User: The target is a DUF3156 family protein from Brevibacillus. What is its binding site like for this 68-residue minibinder?

Target: MGLYTVIDQRAFRVLRSVATDFEPFAPIDAASHNRIHLDGHKLGVDGLEASYRIINKWMGRVYVYTWKWSLPDDSVQSDIVIKCKYSGKMGSRVAQFVSKQDSALLQRLNRDKEILALCNAIDYEAIELRYSREERRWHVEMKPNYGDFIWILFPPVRYARKPKQQEMDDTMRLIKRFAQKIKQSIK

Starting binder: NEDEFINQKISRALTAIASEMEEIIKKNKKAIGDLPKFARIYRSLAKMAKAGASEKELKAAFKRLLKQ

Backbone model:
């Protein structure tokens, strides 16, 4: 039994508890290891998943809550990485999507005031939209400021925060809006 | 980057834990064991993590502060 076997199980229960709160938006259809698969049909996305990425540190273990989903797009000719960047202070931040590669999606995202407002409203730590030319798909990762499980060894304590109702609503609206923007680029 | 991203999560967690320790002290109107010491340590580590301190630097600071 590894050093963190029991703690991993506790973290997985928190992950499932958080994902269960999202069931009114997207029913859970499978759970395995530290990943929860949800039916993204109502949101217009494929492969909707909530998961923990595990990071080992000297003081404990960090379980990073991550949303993942994807959509096909045959109109894109090269690999693309789009990230959300923030400038300004908390409470008056300005979100902007940036990329080394130009794309129609990048321009549509930066012109969508609702998407920018949703990114500002939720304290997202990372948002990345990545196009894989090999798969002909956009893969999206969203790492919100909620749902993490953090175990500290000295003294032994845990930190976990579930999303507030508004954060859940805004997350689902953001996913749906991203999906709409990706689908607008499909010819 | 990955290290900055994780440091911000650690900083937030340490801050929240320190705040909980401080509330316990306040509600009991006295220091309880080493809670005041650990609350101060965790706030210092949280500040260092937010400023980008490495894991080695955080560990060294923890050991130094614990001996005080």
């Amino acid at each position: 039994m590894g050093l963190y076997t029991v703690i991993d199980q506790r973290a997985f229960r928190v992950l499932r508890s958080v994902a269960t709160d999202f069931e009114p938006f997207a029913p859970i259809d499978a759970a395995s290891h530290n990943r929860i698969h949800l039916d993204g049909h109502k949101l217009g996305v494929d492969g909707l998943e909530a998961s923990y990425r595990i990071i080992n540190k000297w003081m404990g273990r960090v379980y990073v809550y991550t949303w993942k989903w994807s959509l096909p797009d045959d109109s894109v000719q090269s690999d693309i990485v789009i990230k959300c960047k923030y400038s300004g202070k908390m409470g008056s931040r300005v979100a902007q999507f940036v990329s080394k590669q130009d794309s129609a999606l990048l321009q549509r995202l930066n012109r969508d005031k609702e998407i920018l407002a949703l990114c500002n409203a939720i304290d997202y730590e990372a948002i990345e939209l990545r196009y894989s030319r090999e798969e002909r798909r956009w893969h999206v990762e969203m790492k919100p400021n909620y749902g993490d499980f953090i175990w500290i060894l000295f003294p032994p304590v845990r930190y976990a925060r579930k999303p507030k109702q508004q954060e859940m609503d805004d997350t689902m609206r953001l996913i749906k809006r991203f999906a709409q923007k990706i689908k607008q680029s499909i010819k | 980057n990955e290290d900055e991203f994780i440091n911000q999560k650690i900083s937030r967690a340490l801050t929240a834990i320190a705040s909980e320790m401080e509330e316990i002290i306040k509600k009991n109107k006295k220091a309880i064991g080493d809670l005041p010491k650990f609350a101060r340590i965790y706030r210092s580590l949280a500040k260092m993590a937010k400023a980008g301190a490495s894991e080695k630097e955080l560990k060294a600071a923890f050991k130094r502060l614990l001996k005080q």

Advisor: The site spans strands and loops. The target's strands carry nonpolar Ile55, Val62, Val64 and Ile150 beside charged Arg53, Lys57, Glu125 and Asp148, and meet the binder's first helix. The other two helices reach the target's loops around Trp58 and Pro155. Every structure and binding outcome here is computed, not measured. Each variant is compared with the reference, the best binder so far.

User: Is binding lower or higher with alanine in place of the binder's Ile10?

Advisor: Lower, by prediction. On the first helix, Ile10 rests against the target's Lys57 and Val62, whereas alanine only grazes its Ile152. The position probably needs more nonpolar bulk than a methyl group offers.

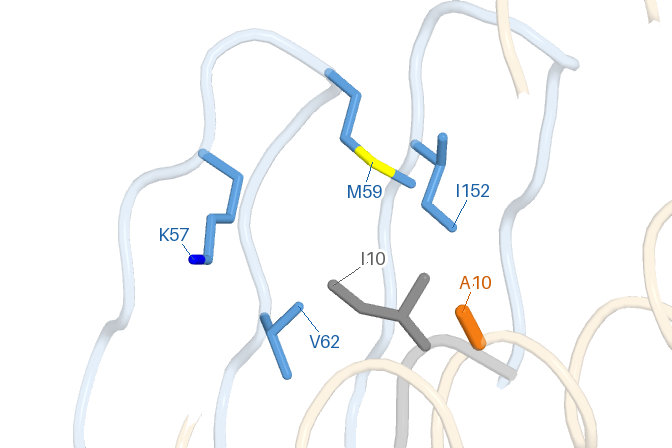
Alanine in place of Ile10, with the old side chain gray, the new one orange, and target Lys57, Met59, Val62 and Ile152 blue. Throughout, dashed lines are the polar contacts of just the one model drawn; a bond that most other predictions lack is treated as absent in the text.

User: With tyrosine in place of Ala13, does binding go down?

Advisor: Yes, it is predicted to drop. This first-helix alanine sits against the target's Ile150 and Tyr159. Tyrosine keeps both and adds a hydrogen bond to target Asp148, so these contacts don't explain the loss. The ring may crowd the spot.

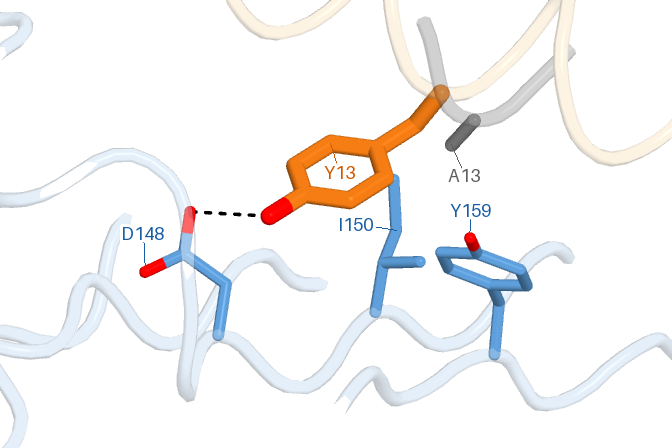
Tyrosine in place of Ala13, beside target Asp148, Ile150 and Tyr159.

User: Is arginine in place of Lys9 likely to strengthen binding?

Advisor: No, it is predicted to be neutral, so lysine stays. From the first helix, either side chain lies against target Val64 and forms salt bridges with target Glu125 and Asp148. Arginine adds a hydrogen bond to the target's Pro144 backbone, but the pose shifts and binder Tyr42 loses its own to target Phe154.

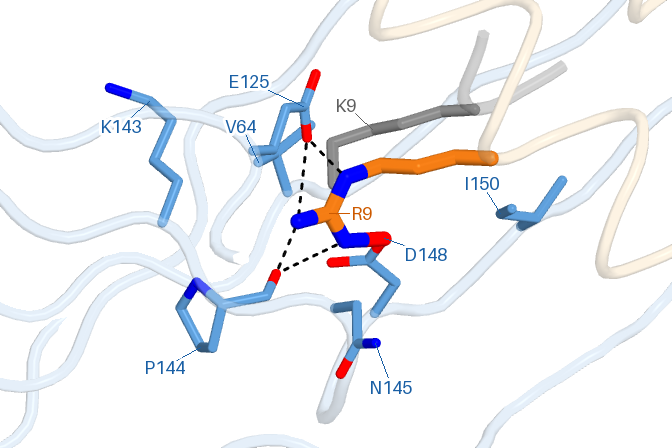
Arginine in place of Lys9, near target Val64, Glu125, Pro144 and Asp148.

User: True or false: with valine in place of Ala13 and lysine in place of Glu55, the binder falls behind the reference.

Advisor: True, predicted binding is far weaker, and no reliable pose emerges. In the reference, third-helix Glu55 lies against the target's Lys57 and Trp58. A positive charge there might repel that lysine, and branched valine might fit poorly against target Ile150, but neither replacement can be blamed alone.

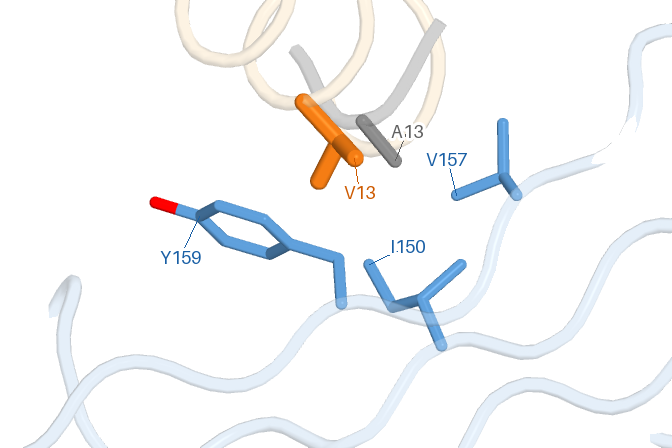
Valine in place of Ala13, near target Ile150, Val157 and Tyr159.

User: What happens to binding with aspartate in place of Ile10?

Advisor: It is predicted to get much weaker. Isoleucine's packing against target Lys57 and Val62 gives way to an uncertain pose. Burying a carboxylate is costly, and together with alanine's result this suggests a need for a sizeable hydrophobic residue.

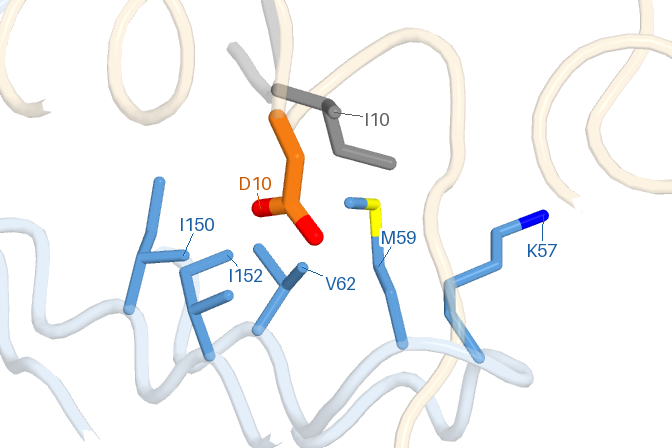
Aspartate in place of Ile10, overlaid on the earlier pose near target Lys57, Val62 and Ile152.

User: If a variant with serine in place of Lys26 were built, would it beat the reference?

Advisor: Most likely, the predictions say, and it becomes the reference. Neither residue at this first-helix position holds a lasting contact with the target, so the cause is unclear. Elsewhere, binder Ile6 gains target Val62, binder Ile10 gains target Ile152, and binder Arg12 pairs with target Asp123, while some other packing is lost.

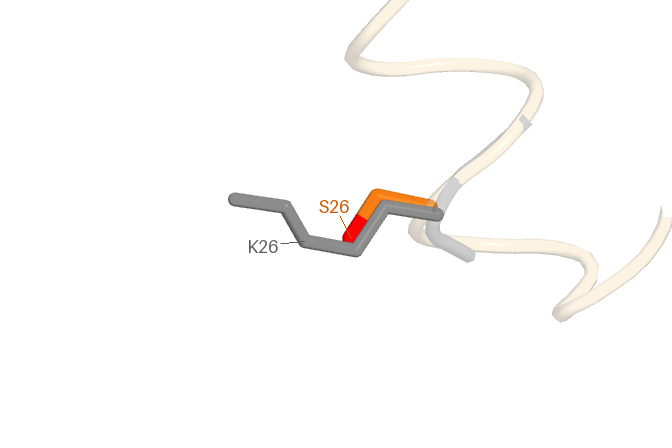
Serine in place of Lys26, with the old binder overlaid on the new pose.

User: Is binding lower or higher with aspartate in place of Glu55?

Advisor: Predicted binding is lower. Glutamate now leans on target Trp58; aspartate does too, also bonding to its backbone and touching target Lys57. The pose shifts, however, and the contacts just gained by binder Ile6, Ile10 and Arg12 disappear. The shorter acid may draw the binder into a poorer position.

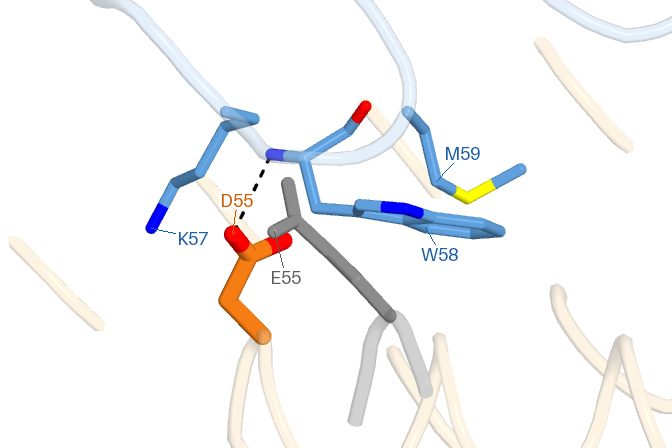
Aspartate in place of Glu55, beside target Lys57, Trp58 and Met59.

User: Does binding go down with phenylalanine in place of Lys9 and tyrosine in place of Ala13?

Advisor: Yes, it is predicted to fall sharply, leaving no dependable pose. Phenylalanine cannot make lysine's salt bridges to target Glu125 and Asp148, and tyrosine alone is already unfavorable in the starting binder. Both may contribute.

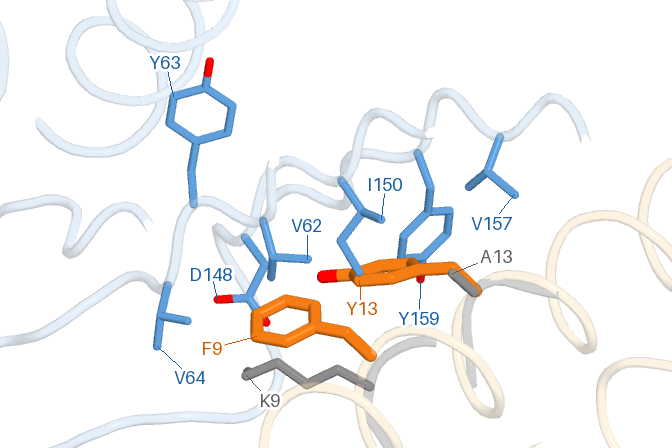
Phenylalanine in place of Lys9 and tyrosine in place of Ala13, overlaid on the earlier pose near target Val64, Asp148 and Tyr159.

User: Is aspartate in place of Phe5 likely to strengthen binding?

Advisor: No, the expected effect is neutral, and phenylalanine stays. Its ring, early in the first helix, covers target Val64 and Glu125, while aspartate finds no stable partner. That packing seems dispensable in this reference.

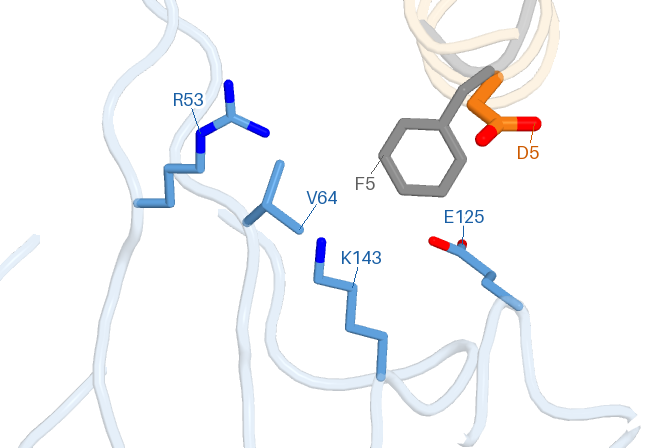
Aspartate in place of Phe5, near target Arg53, Val64, Glu125 and Lys143.

User: True or false: with valine in place of Ile6 and methionine in place of Lys59, binding no longer matches the reference.

Advisor: False, modelled binding is about equal, and neither is kept. On the first helix, valine retains target Ile55 and trades target Val62 for Lys57. On the third, methionine keeps lysine's contact with target Phe154 and adds target Trp58. Both preserve nonpolar packing, which may explain the tie.

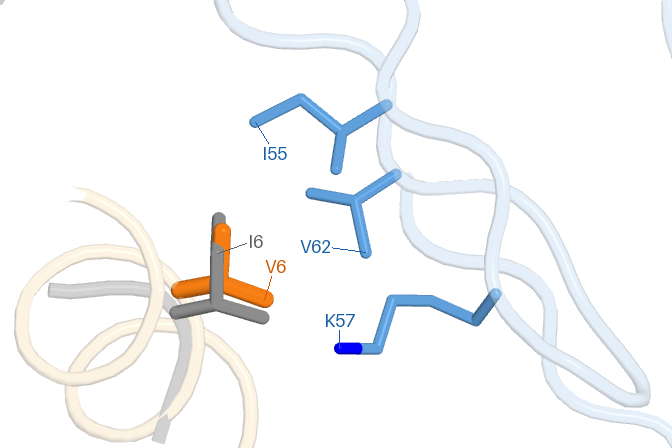
Valine in place of Ile6, beside target Ile55, Lys57 and Val62.

User: What happens with arginine in place of Lys9, now that the binder has Ser26?

Advisor: Predicted binding gets weaker. Arginine again bonds to the target's Pro144 backbone and pairs with its Asp148, but this time loses the salt bridge to its Glu125. The earlier, neutral variant keeps both bridges, which suggests that engaging both acids matters.

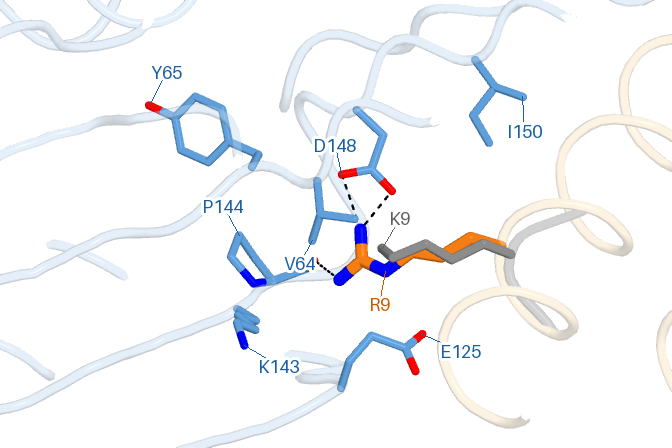
Arginine in place of Lys9, among target Val64, Glu125, Pro144 and Asp148.

User: Would a variant with phenylalanine in place of Tyr42 beat the reference?

Advisor: Probably not; it is predicted to fall short. From the second helix, tyrosine hydrogen-bonds to the backbone of target Pro156. Phenylalanine lacks the hydroxyl and merely brushes target Pro155 and Pro156, so that bond probably helps anchor the helix.

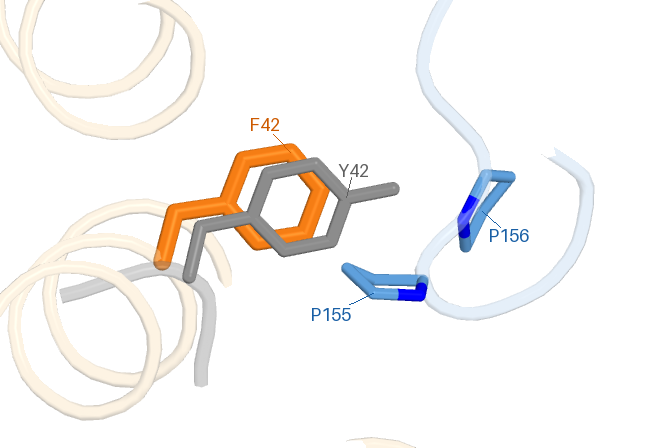
Phenylalanine in place of Tyr42, beside target Pro155 and Pro156.

User: Is binding lower or higher with alanine in place of Arg12 and glycine in place of Lys63?

Advisor: Neither; computed binding is essentially the same, and the reference stands. First-helix Arg12 gives up salt bridges to target Asp123 and Glu125, and third-helix Lys63 its contact with target Phe154. These may be worth little, or be offset as binder Lys56 meets target Trp58.

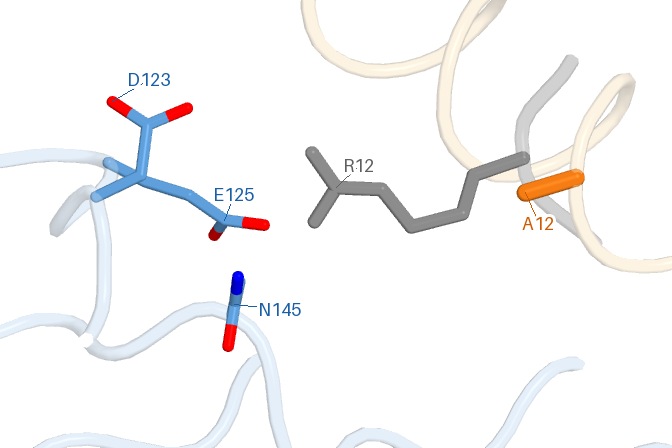
Alanine in place of Arg12, near target Asp123, Glu125 and Asn145.

User: With methionine in place of Ile6, does binding go down?

Advisor: No, it is predicted to rise, making this the reference. Isoleucine touches target Ile55 and Val62, methionine only the former. The pose shifts, bringing binder Phe5 onto target Lys143 and binder Ile10 onto target Lys57, though other packing is lost and binder Arg12 nears the like-charged target Arg93. A flexible, unbranched side chain may let the helix settle better.

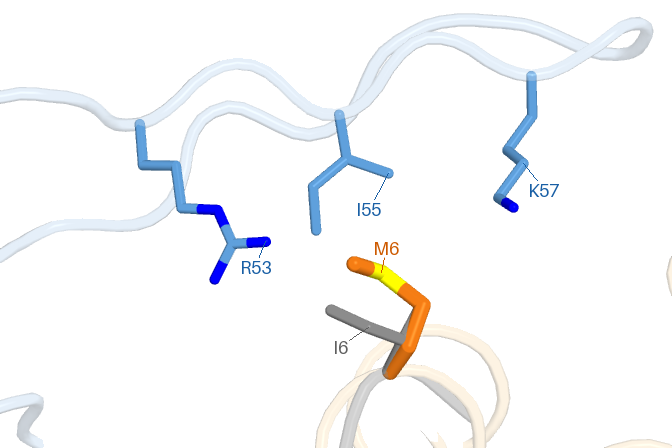
Methionine in place of Ile6, with the old binder overlaid on the new pose near target Arg53, Ile55 and Lys57.

User: Are aspartate in place of Glu2 and glycine in place of Ile25 likely to strengthen binding?

Advisor: Yes, that is the prediction, and both enter the reference. Either acid at the start of the first helix forms a salt bridge with target Arg53, while position 25, further along, has no persistent target contact before or after. The contacts don't explain the gain, and neither replacement earns sole credit.

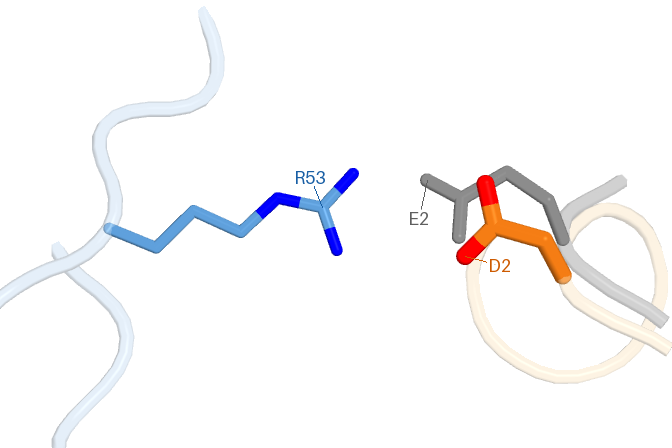
Aspartate in place of Glu2, beside target Arg53.

User: True or false: with asparagine in place of Leu35, the binder binds less well than the reference.

Advisor: True, and by a wide predicted margin. This second-helix leucine only skims target Pro155 and Val157; asparagine loses even that, and the pose moves. Leucine may support the binder's own helix packing, a job poorly suited to a polar amide.

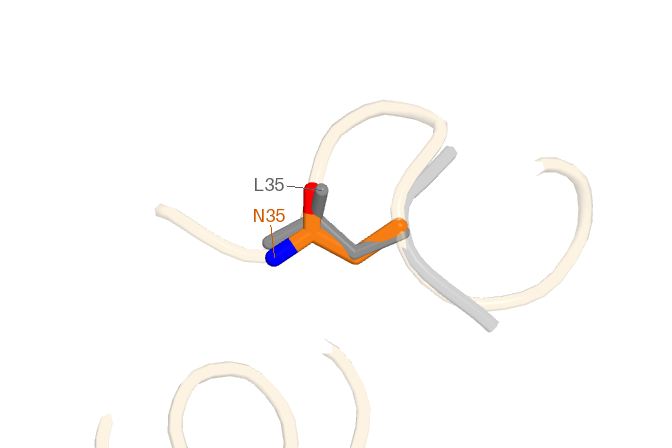
Asparagine in place of Leu35, with the old binder overlaid on the new pose.

User: What happens to binding with isoleucine in place of Phe5?

Advisor: It is expected to weaken greatly. The ring now lies against target Glu125, Ala126 and Lys143, whereas isoleucine meets target Ile55 instead. Since aspartate is tolerated in an earlier reference, the ring may matter mainly in the current pose, or isoleucine's branching may fit badly.

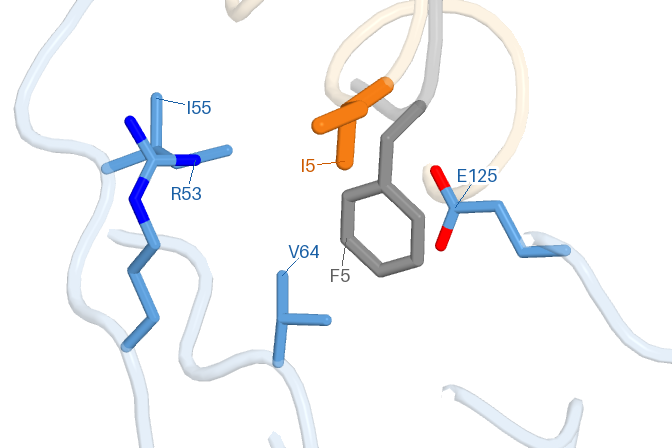
Isoleucine in place of Phe5, with the old binder overlaid on the new pose near target Arg53, Ile55, Val64 and Glu125.

User: Which design comes out best?

Advisor: The binder carrying Asp2, Met6, Gly25 and Ser26, which has a confidently modelled interface and is predicted to bind far better than the start.

Its sequence: NDDEFMNQKISRALTAIASEMEEIGSKNKKAIGDLPKFARIYRSLAKMAKAGASEKELKAAFKRLLKQ

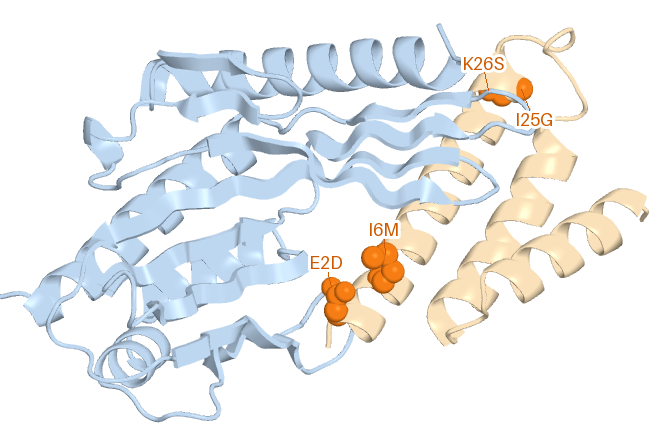
The final complex, with the target pale blue, the binder pale orange and side chains that differ from the start as orange spheres.

User: So what does this target want from a binder?

Advisor: Along the first helix, the predictions favor an acid at position 2 facing target Arg53, methionine at 6 against target Ile55, and lysine at 9 bridging target Glu125 and Asp148. They also favor nonpolar bulk at 10, small alanine at 13 and, in the final pose, phenylalanine at 5. On the other helices, they support keeping Leu35, Tyr42 with its hydroxyl bonded to the target's backbone, and Glu55 beside target Lys57 and Trp58. Positions away from the interface can matter too, as binder Ser26 suggests.

They argue against shrinking or charging binder position 10, putting a large ring at 13, making 35 polar, removing the hydroxyl at 42 or shortening the acid at 55. An extra contact alone does not ensure stronger predicted binding.